# A nanobody against a helical face of a Rap1a domain

The most distinctive residue of this site is an aspartate, a negative charge set on a helix among two tyrosines and a methionine. It belongs to a Rap1a immunity protein domain-containing protein from Paracoccaceae, and the binder facing it is a nanobody.

Target sequence: MKIRFLAPAALALGLSATLPAHADLVIQGRAAQALQCSALLYMVSDELYSAGYISKGDLDWAQSAAVVMLDHVPGTDEQKAQAMVQRFQKIFATRSLPDLMKEFDKTAPWCKKNFL

Starting nanobody: QVQLVETGGGLVQPGGSLRLSCTASGFLFALAAMNWVRQAPGKGLEWLSGITPFDGDTYYADSVKGRFTISRDNAKNTLYLQMNSLQPDDTAVYFCAKGLRFGLPVPSDFDDYIWGQGTQVTVSS

Folding the sequences together gives this model.
């Protein structure tokens, strides 16, 4: 599957095939907050890097920080990766890029304080 | 912090085989496109193979197609390169590389890679 200037690759990966549910993560309360924080950080940092606003080192840091936030989410690394893809898909279905950036700006300090 | 550690290099006779491994940490391995790249003595970097996130669609440079096989084990955070029918011109340092962008492996876009330390493969009589 090839991804060019479409939505992030997570959407292309999920939309091109019927993927079996590997495990049902119970995404409630604090775990759901951590998953949302992680997904926002991952998505926004990728877009900022693509647009030239952050460095390679900043993107690397952001991806590592997103993984740390997922320590609050149950499951194996594969289950967490699948949960991230599902969250990316939900965010893309409900938010424009400008709205996503506003949401990130408003929530990032709270996410950092609570999960980093 | 992303860490990639390659193992499995060594000395092999022409026609022989080697299997390289790359153990990864510090990122969600299953979300990453992964790549193998080599650098022969006195030469530039040559992209060899890439594998997409999750189910692992595979891509190969013409120079290794049919002889090399990339694979991944997402449960073990490990990337593999099976190398068969090795010849002296396969002698190189072999690097495991993580793509920074989410999505497909991007051949020859080396500025967007995070690199392992490399492992030496020498094919010699």
């Amino acid at each position: 599957m090839k991804i060019r200037f479409l939505a992030p690759a997570a959407l292309a990966l999920g939309l091109s095939a019927t993927l079996p549910a590997h495990a049902d993560l119970v995404i409630q309360g604090r775990a759901a907050q951590a998953l949302q924080c992680s997904a926002l950080l991952y998505m926004v940092s990728d877009e900022l890097y693509s647009a030239g606003y952050i460095s390679k080192g900043d993107l690397d840091w952001a991806q590592s920080a997103a993984v740390v936030m997922l320590d609050h989410v149950p499951g194996t690394d594969e289950q967490k990766a699948q949960a991230m893809v599902q969250r990316f898909q939900k965010i893309f279905a409900t938010r424009s890029l400008p709205d996503l950036m506003k949401e990130f700006d408003k929530t990032a300090p709270w996410c950092k304080k609570n999960f980093l | 912090q992303v860490q990639l550690v390659e193992t499995g290099g060594g000395l092999v006779q022409p026609g022989g085989s080697l299997r390289l491994s790359c153990t990864a940490s510090g990122f969600l391995f299953a979300l990453a496109a992964m790549n193998w790249v080599r650098q022969a003595p006195g030469k530039g970097l040559e992209w060899l193979s890439g594998i997409t996130p999750f189910d692992g669609d595979t891509y190969y440079a013409d120079s290794v197609k049919g002889r090399f096989t990339i694979s991944r084990d997402n449960a073990k955070n490990t990337l593999y390169l099976q190398m068969n029918s090795l010849q002296p011109d396969d002698t190189a340092v072999y690097f495991c590389a993580k793509g920074l962008r989410f999505g497909l492996p991007v051949p020859s876009d080396f500025d967007d890679y995070i690199w392992g330390q490399g492992t030496q493969v020498t094919v010699s009589s």

Numbering runs sequentially along each chain, with no antibody scheme. Every structure and outcome here is a model's prediction, untested at the bench.

At the start, the nanobody's CDR3 meets that aspartate, target D46, and the stretch from Y49 to Q63. CDR1 and CDR2 gather around target A81.

## The CDR1 leucines and the middle of CDR3

Round 1 changes L to I at position 28 in CDR1, and the variant is expected to be a weaker binder than the start. The leucine rests against target L70, D77 and A81, whereas the isoleucine variant cannot be placed reliably. The two side chains are isomers, so shape probably matters here.

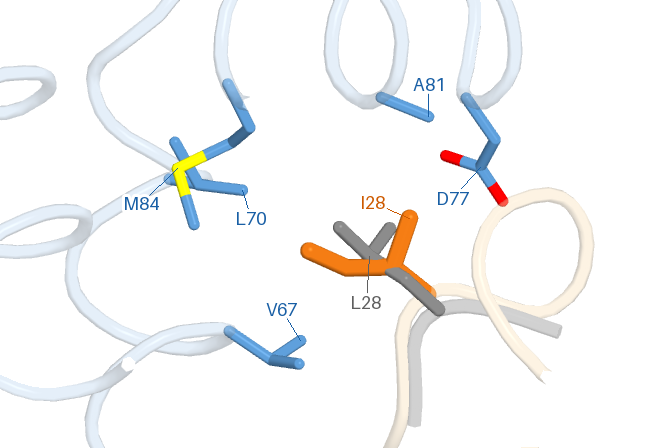
L to I at position 28, with the old side chain gray, the new one orange, and target residues including L70, D77 and A81 blue. The close-ups each come from a single predicted structure, whose polar contacts are dashed; a bond that most other predictions lack is treated as absent in the text.

In round 2, G to P at position 103 in CDR3 gives what is expected to be a weaker binder. The glycine has no lasting target contact, and the variant's pose is uncertain. Contacts don't explain this, though proline may forbid a backbone shape the loop needs.

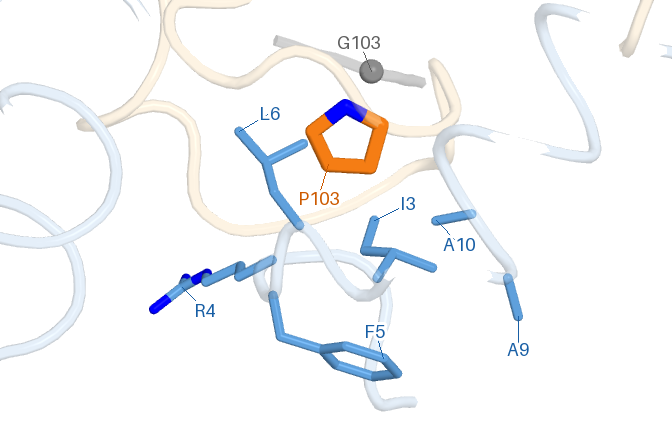
G to P at position 103, with target R4, F5 and L6.

Round 3 pairs F to I at position 27 in CDR1 with R to H at position 101 in CDR3, and a much weaker binder is expected. Binder F27 only grazes target V67, but R101 forms a salt bridge with target D46 and lies along Y49 and S50. No dependable pose remains. A short, mostly neutral histidine plausibly loses the bridge, although either substitution could contribute.

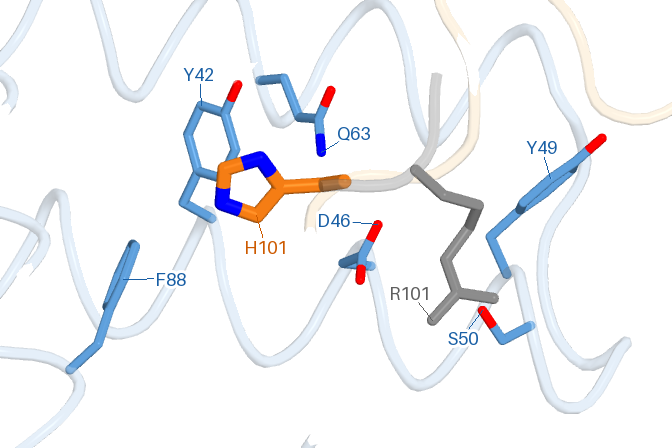
R to H at position 101, with target D46, Y49 and S50.

With L to E at position 31 in CDR1 and D to W at position 55 in CDR2, the round 4 variant is expected to be a much weaker binder. Binder L31 sits against target Y42 and A81, while D55 has no consistent partner. The new complex is uncertain. Burying a charge on that nonpolar patch seems costly, but the tryptophan may share the blame.

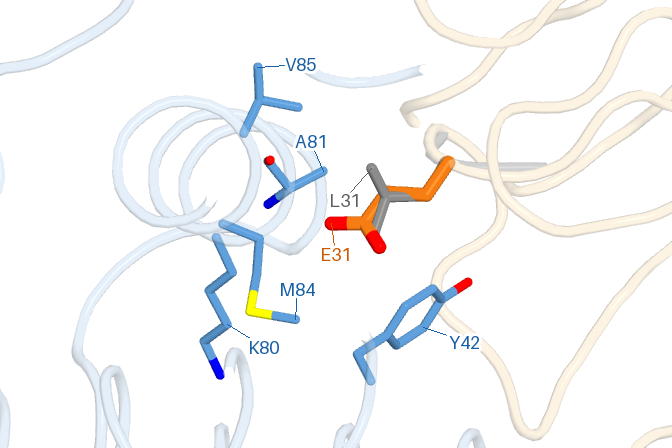
L to E at position 31, overlaid on the earlier pose, with target Y42, A81 and M84.

Round 5 makes two substitutions, L to G at position 28 and L to G at position 104 in CDR3, and the expectation is a much weaker binder. Glycine leaves no side chain to meet target L70, D77 and A81, and the variant finds no convincing pose. Binder L104 has no stable contact, so position 28 is the likelier cause, though extra loop flexibility could matter too.

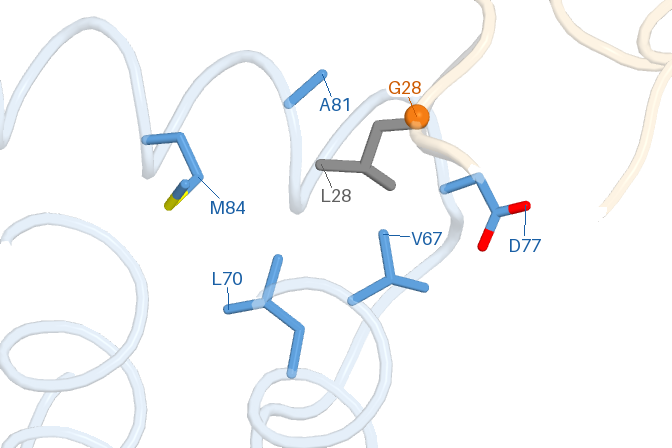
L to G at position 28, overlaid on the earlier pose, with target L70, D77 and A81.

## CDR3 against target D46 and Q63

Round 6 changes F to M at position 102, and this design is expected to be a much stronger binder. The phenylalanine merely brushes target P8, A10 and D46. Methionine settles among target Y42, M43, D46 and F88, and its backbone hydrogen-bonds to D46. A flexible chain apparently fits where a rigid ring does not. Binder L100 loses target L59 and binder I114 loses target D60, evidently an affordable price. This becomes the best design so far.

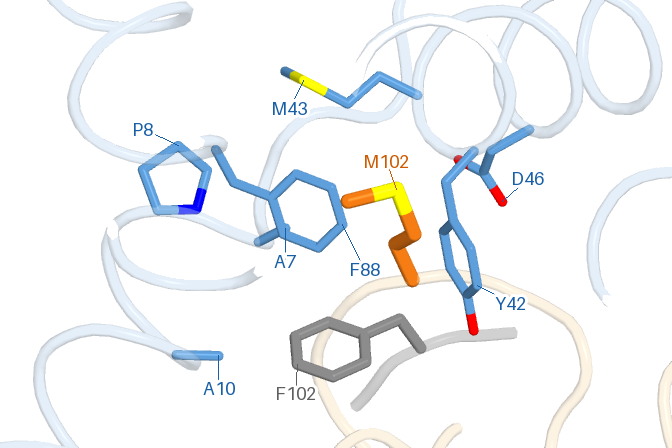
F to M at position 102, with target Y42, M43, D46 and F88.

On that background, round 7 tries K to H at position 98, which is expected to make a much weaker binder. Both residues hydrogen-bond to target Q63. Binder L100 even regains target L59, and the M102 backbone adds a hydrogen bond to target R4. The contacts leave the loss unexplained, but lysine's reach or charge may matter.

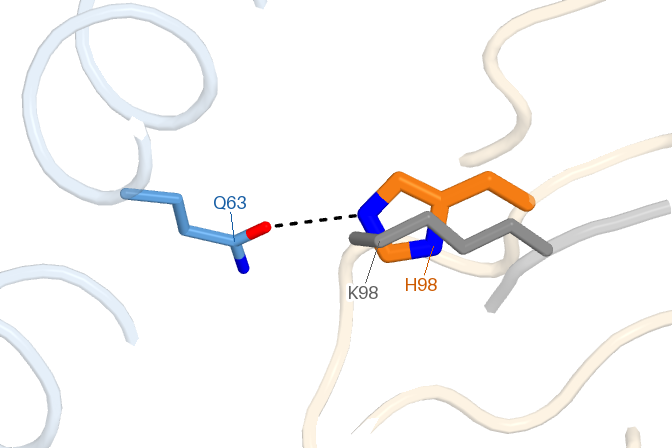
K to H at position 98, with target Q63.

Round 8 combines L to W at position 100 with L to V at position 104, for what should be a much weaker binder according to the prediction. Binder L100 leans on target K56 and D60 with its backbone bonded to Q63, while L104 just reaches target R4. The variant cannot be positioned with confidence. The bulky indole may disrupt that backbone bond, but the valine's effect is not separable.

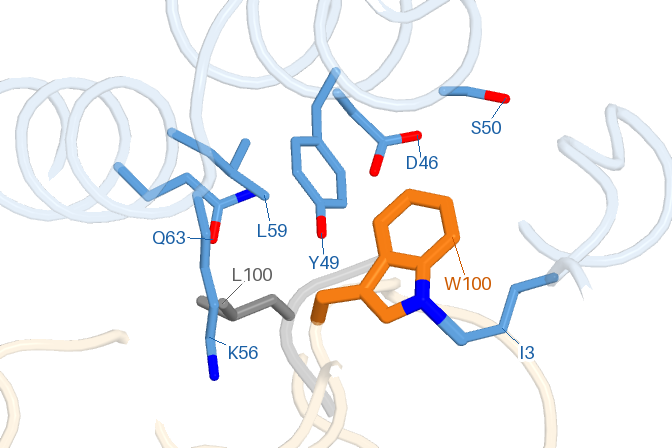
L to W at position 100, with target K56, L59 and Q63.

## CDR2 and the far side of CDR3

Round 9 brings F to L at position 54 in CDR2 and D to Y at position 111 in CDR3, and the result is expected to be a stronger binder. Leucine covers the same target residues as phenylalanine: A81, Q82 and V85. At 111, a backbone hydrogen bond to target K56 gives way to a glancing touch. Neither change obviously explains the gain, and both are carried forward in the best design so far.

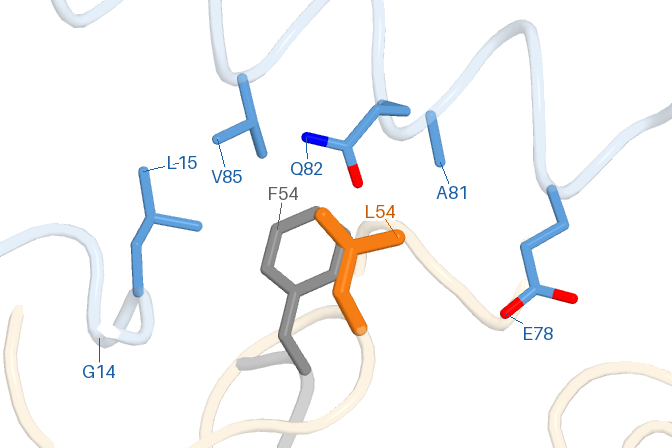
F to L at position 54, with target A81, Q82 and V85.

After D to K at position 109 in round 10, the nanobody is expected to be about as strong a binder as before. The pose moves, but neither side chain holds a target contact, which may be why reversing the charge matters little here. The aspartate stays.

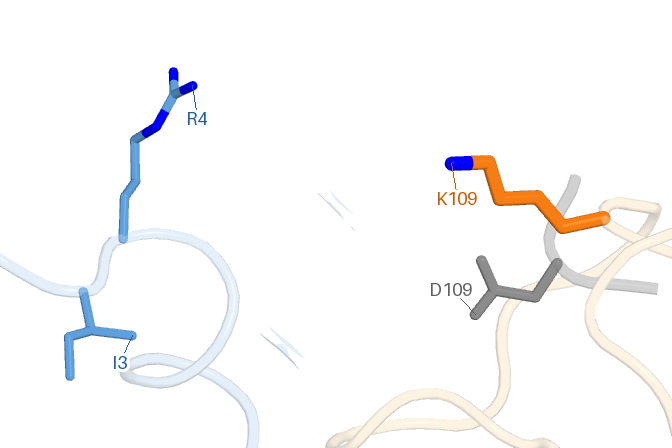
D to K at position 109, with target I3 and R4.

Round 11, L to R at position 104, is expected to yield a weaker binder. The leucine skims target R4 and F5, while the arginine keeps no contact and the nanobody shifts. A positive charge may be unwelcome near target R4.

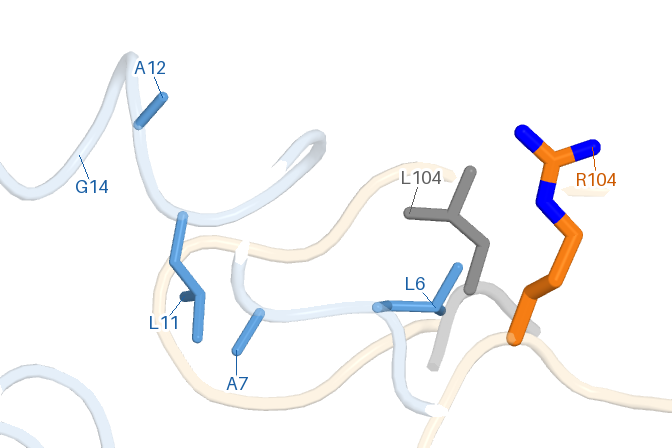
L to R at position 104, with target L6, A7 and L11.

Round 12 changes D to F at position 112, and a much weaker binder is expected. The aspartate both touches target Y49 and hydrogen-bonds to it. Phenylalanine's side chain cannot accept such a bond, which may be why the variant has no trustworthy pose.

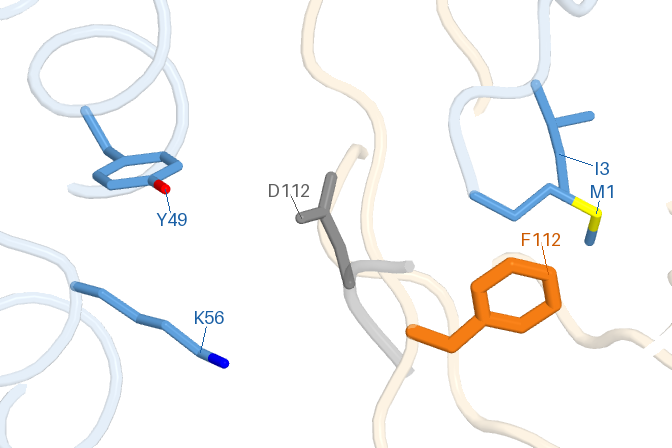
D to F at position 112, with target Y49 and K56.

In round 13, P to I at position 107 accompanies D to F at position 112, and this too is expected to be a much weaker binder than the best design so far. The proline has no regular target partner, and the variant's placement is again unclear. Losing the bond to target Y49 could suffice, so we learn little about position 107.

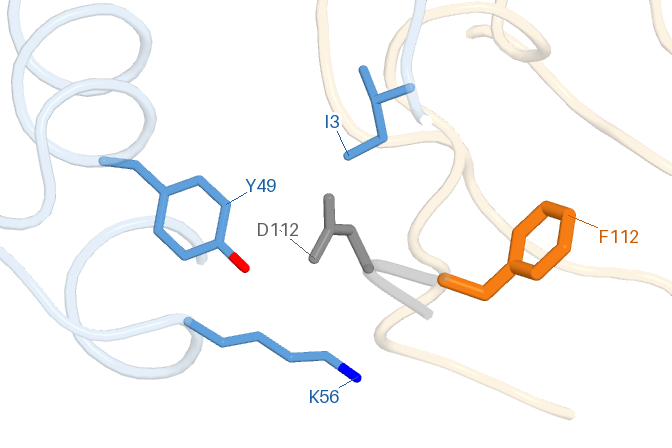
D to F at position 112, overlaid on the earlier pose, with target I3, Y49 and K56.

## Around the target helices bearing E78 and D46

Round 14 joins A to M at position 30 in CDR1 to L to V at position 104, and the variant is expected to be a much weaker binder. The alanine lightly touches target E78 and A81, as the leucine does R4 and F5. No reliable pose emerges. Methionine may crowd the helix, or the fault may lie with valine, which also features in round 8.

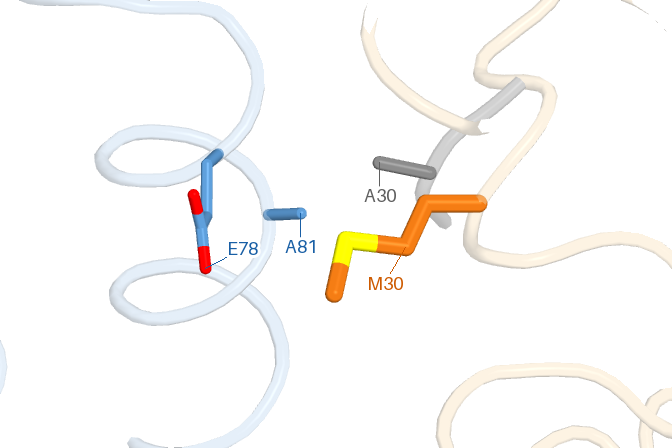
A to M at position 30, with target E78 and A81.

For round 15, P to G at position 53 in CDR2, the expectation is a much weaker binder. Neither residue consistently meets the target, yet the pose changes. With no lost contact at this position to blame, a loosened CDR2 is one possibility.

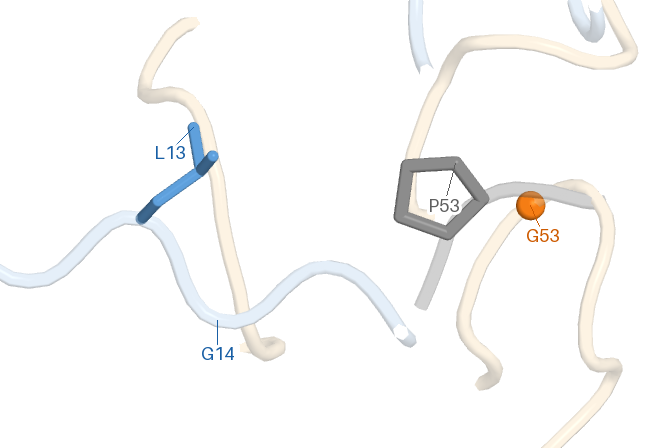
P to G at position 53, with target L13 and G14.

Round 16 tries P to W at position 53, and this is expected to be a stronger binder. Tryptophan reaches target V85 and F88, which proline does not, so the added hydrophobic burial probably outweighs any lost rigidity. Elsewhere, binder D109 gains a salt bridge to target R4, and binder R101 comes up against R4 despite their like charges. The tryptophan is kept.

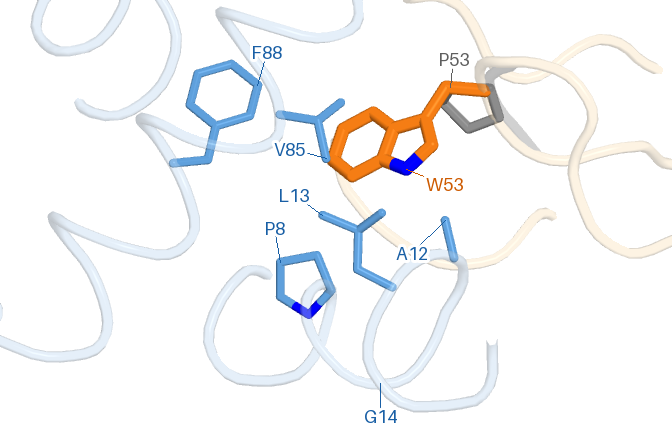
P to W at position 53, with target V85 and F88.

Round 17 makes A to W at position 30 and R to W at position 101, giving what is expected to be a much weaker binder. Binder A30 now rests on target E78, while R101 bridges to target D46 and contacts R4, Y49 and S50. The variant has no clear pose. Crowding at 30 and loss of the salt bridge are both plausible causes.

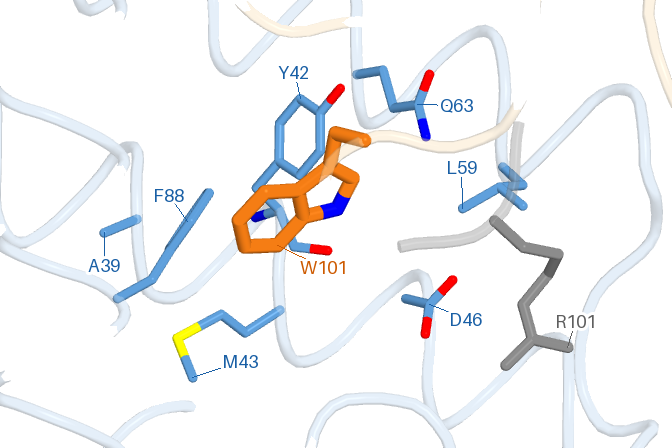
R to W at position 101, overlaid on the earlier pose, with target Y42, M43 and D46.

## The whole interface

The best design overall comes from round 16. It carries P to W at position 53, F to L at position 54, F to M at position 102 and D to Y at position 111. Its interface is confidently modelled, and it is expected to be a much stronger binder than the start.

Final nanobody: QVQLVETGGGLVQPGGSLRLSCTASGFLFALAAMNWVRQAPGKGLEWLSGITWLDGDTYYADSVKGRFTISRDNAKNTLYLQMNSLQPDDTAVYFCAKGLRMGLPVPSDFYDYIWGQGTQVTVSS

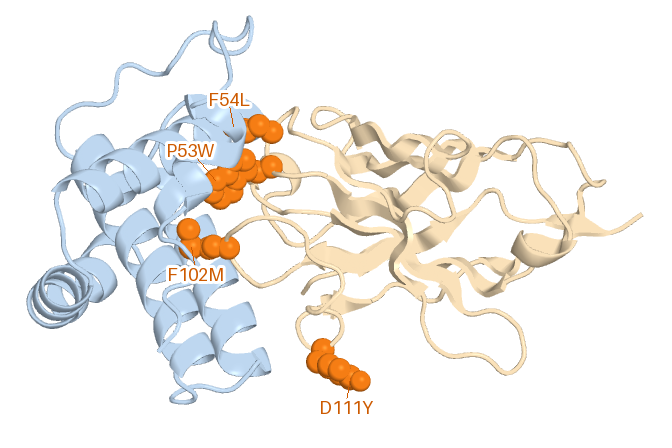
The final complex, with the target pale blue, the binder pale orange, and side chains that differ from the start as orange spheres.

The predictions favor a binder that covers the target's nonpolar surface with well-fitted side chains: a flexible methionine at 102 among target Y42, M43 and F88, a large aromatic at 53 against V85 and F88, and leucines at 28, 31 and 54 around A81 and M84.

They also favor keeping the polar partners: arginine at 101 for target D46, aspartate at 112 for Y49 and lysine at 98 for Q63. Backbone hydrogen bonds from binder L100, M102 and Y113 to target Q63, D46 and K56 complete that network.

The single substitutions they disfavor are isoleucine at 28, glycine at 53, histidine at 98, proline at 103, arginine at 104 and phenylalanine at 112. Extra bulk at 30 or 100, a charge at 31 and a ring at 101 also look best avoided, though that evidence comes only from paired substitutions.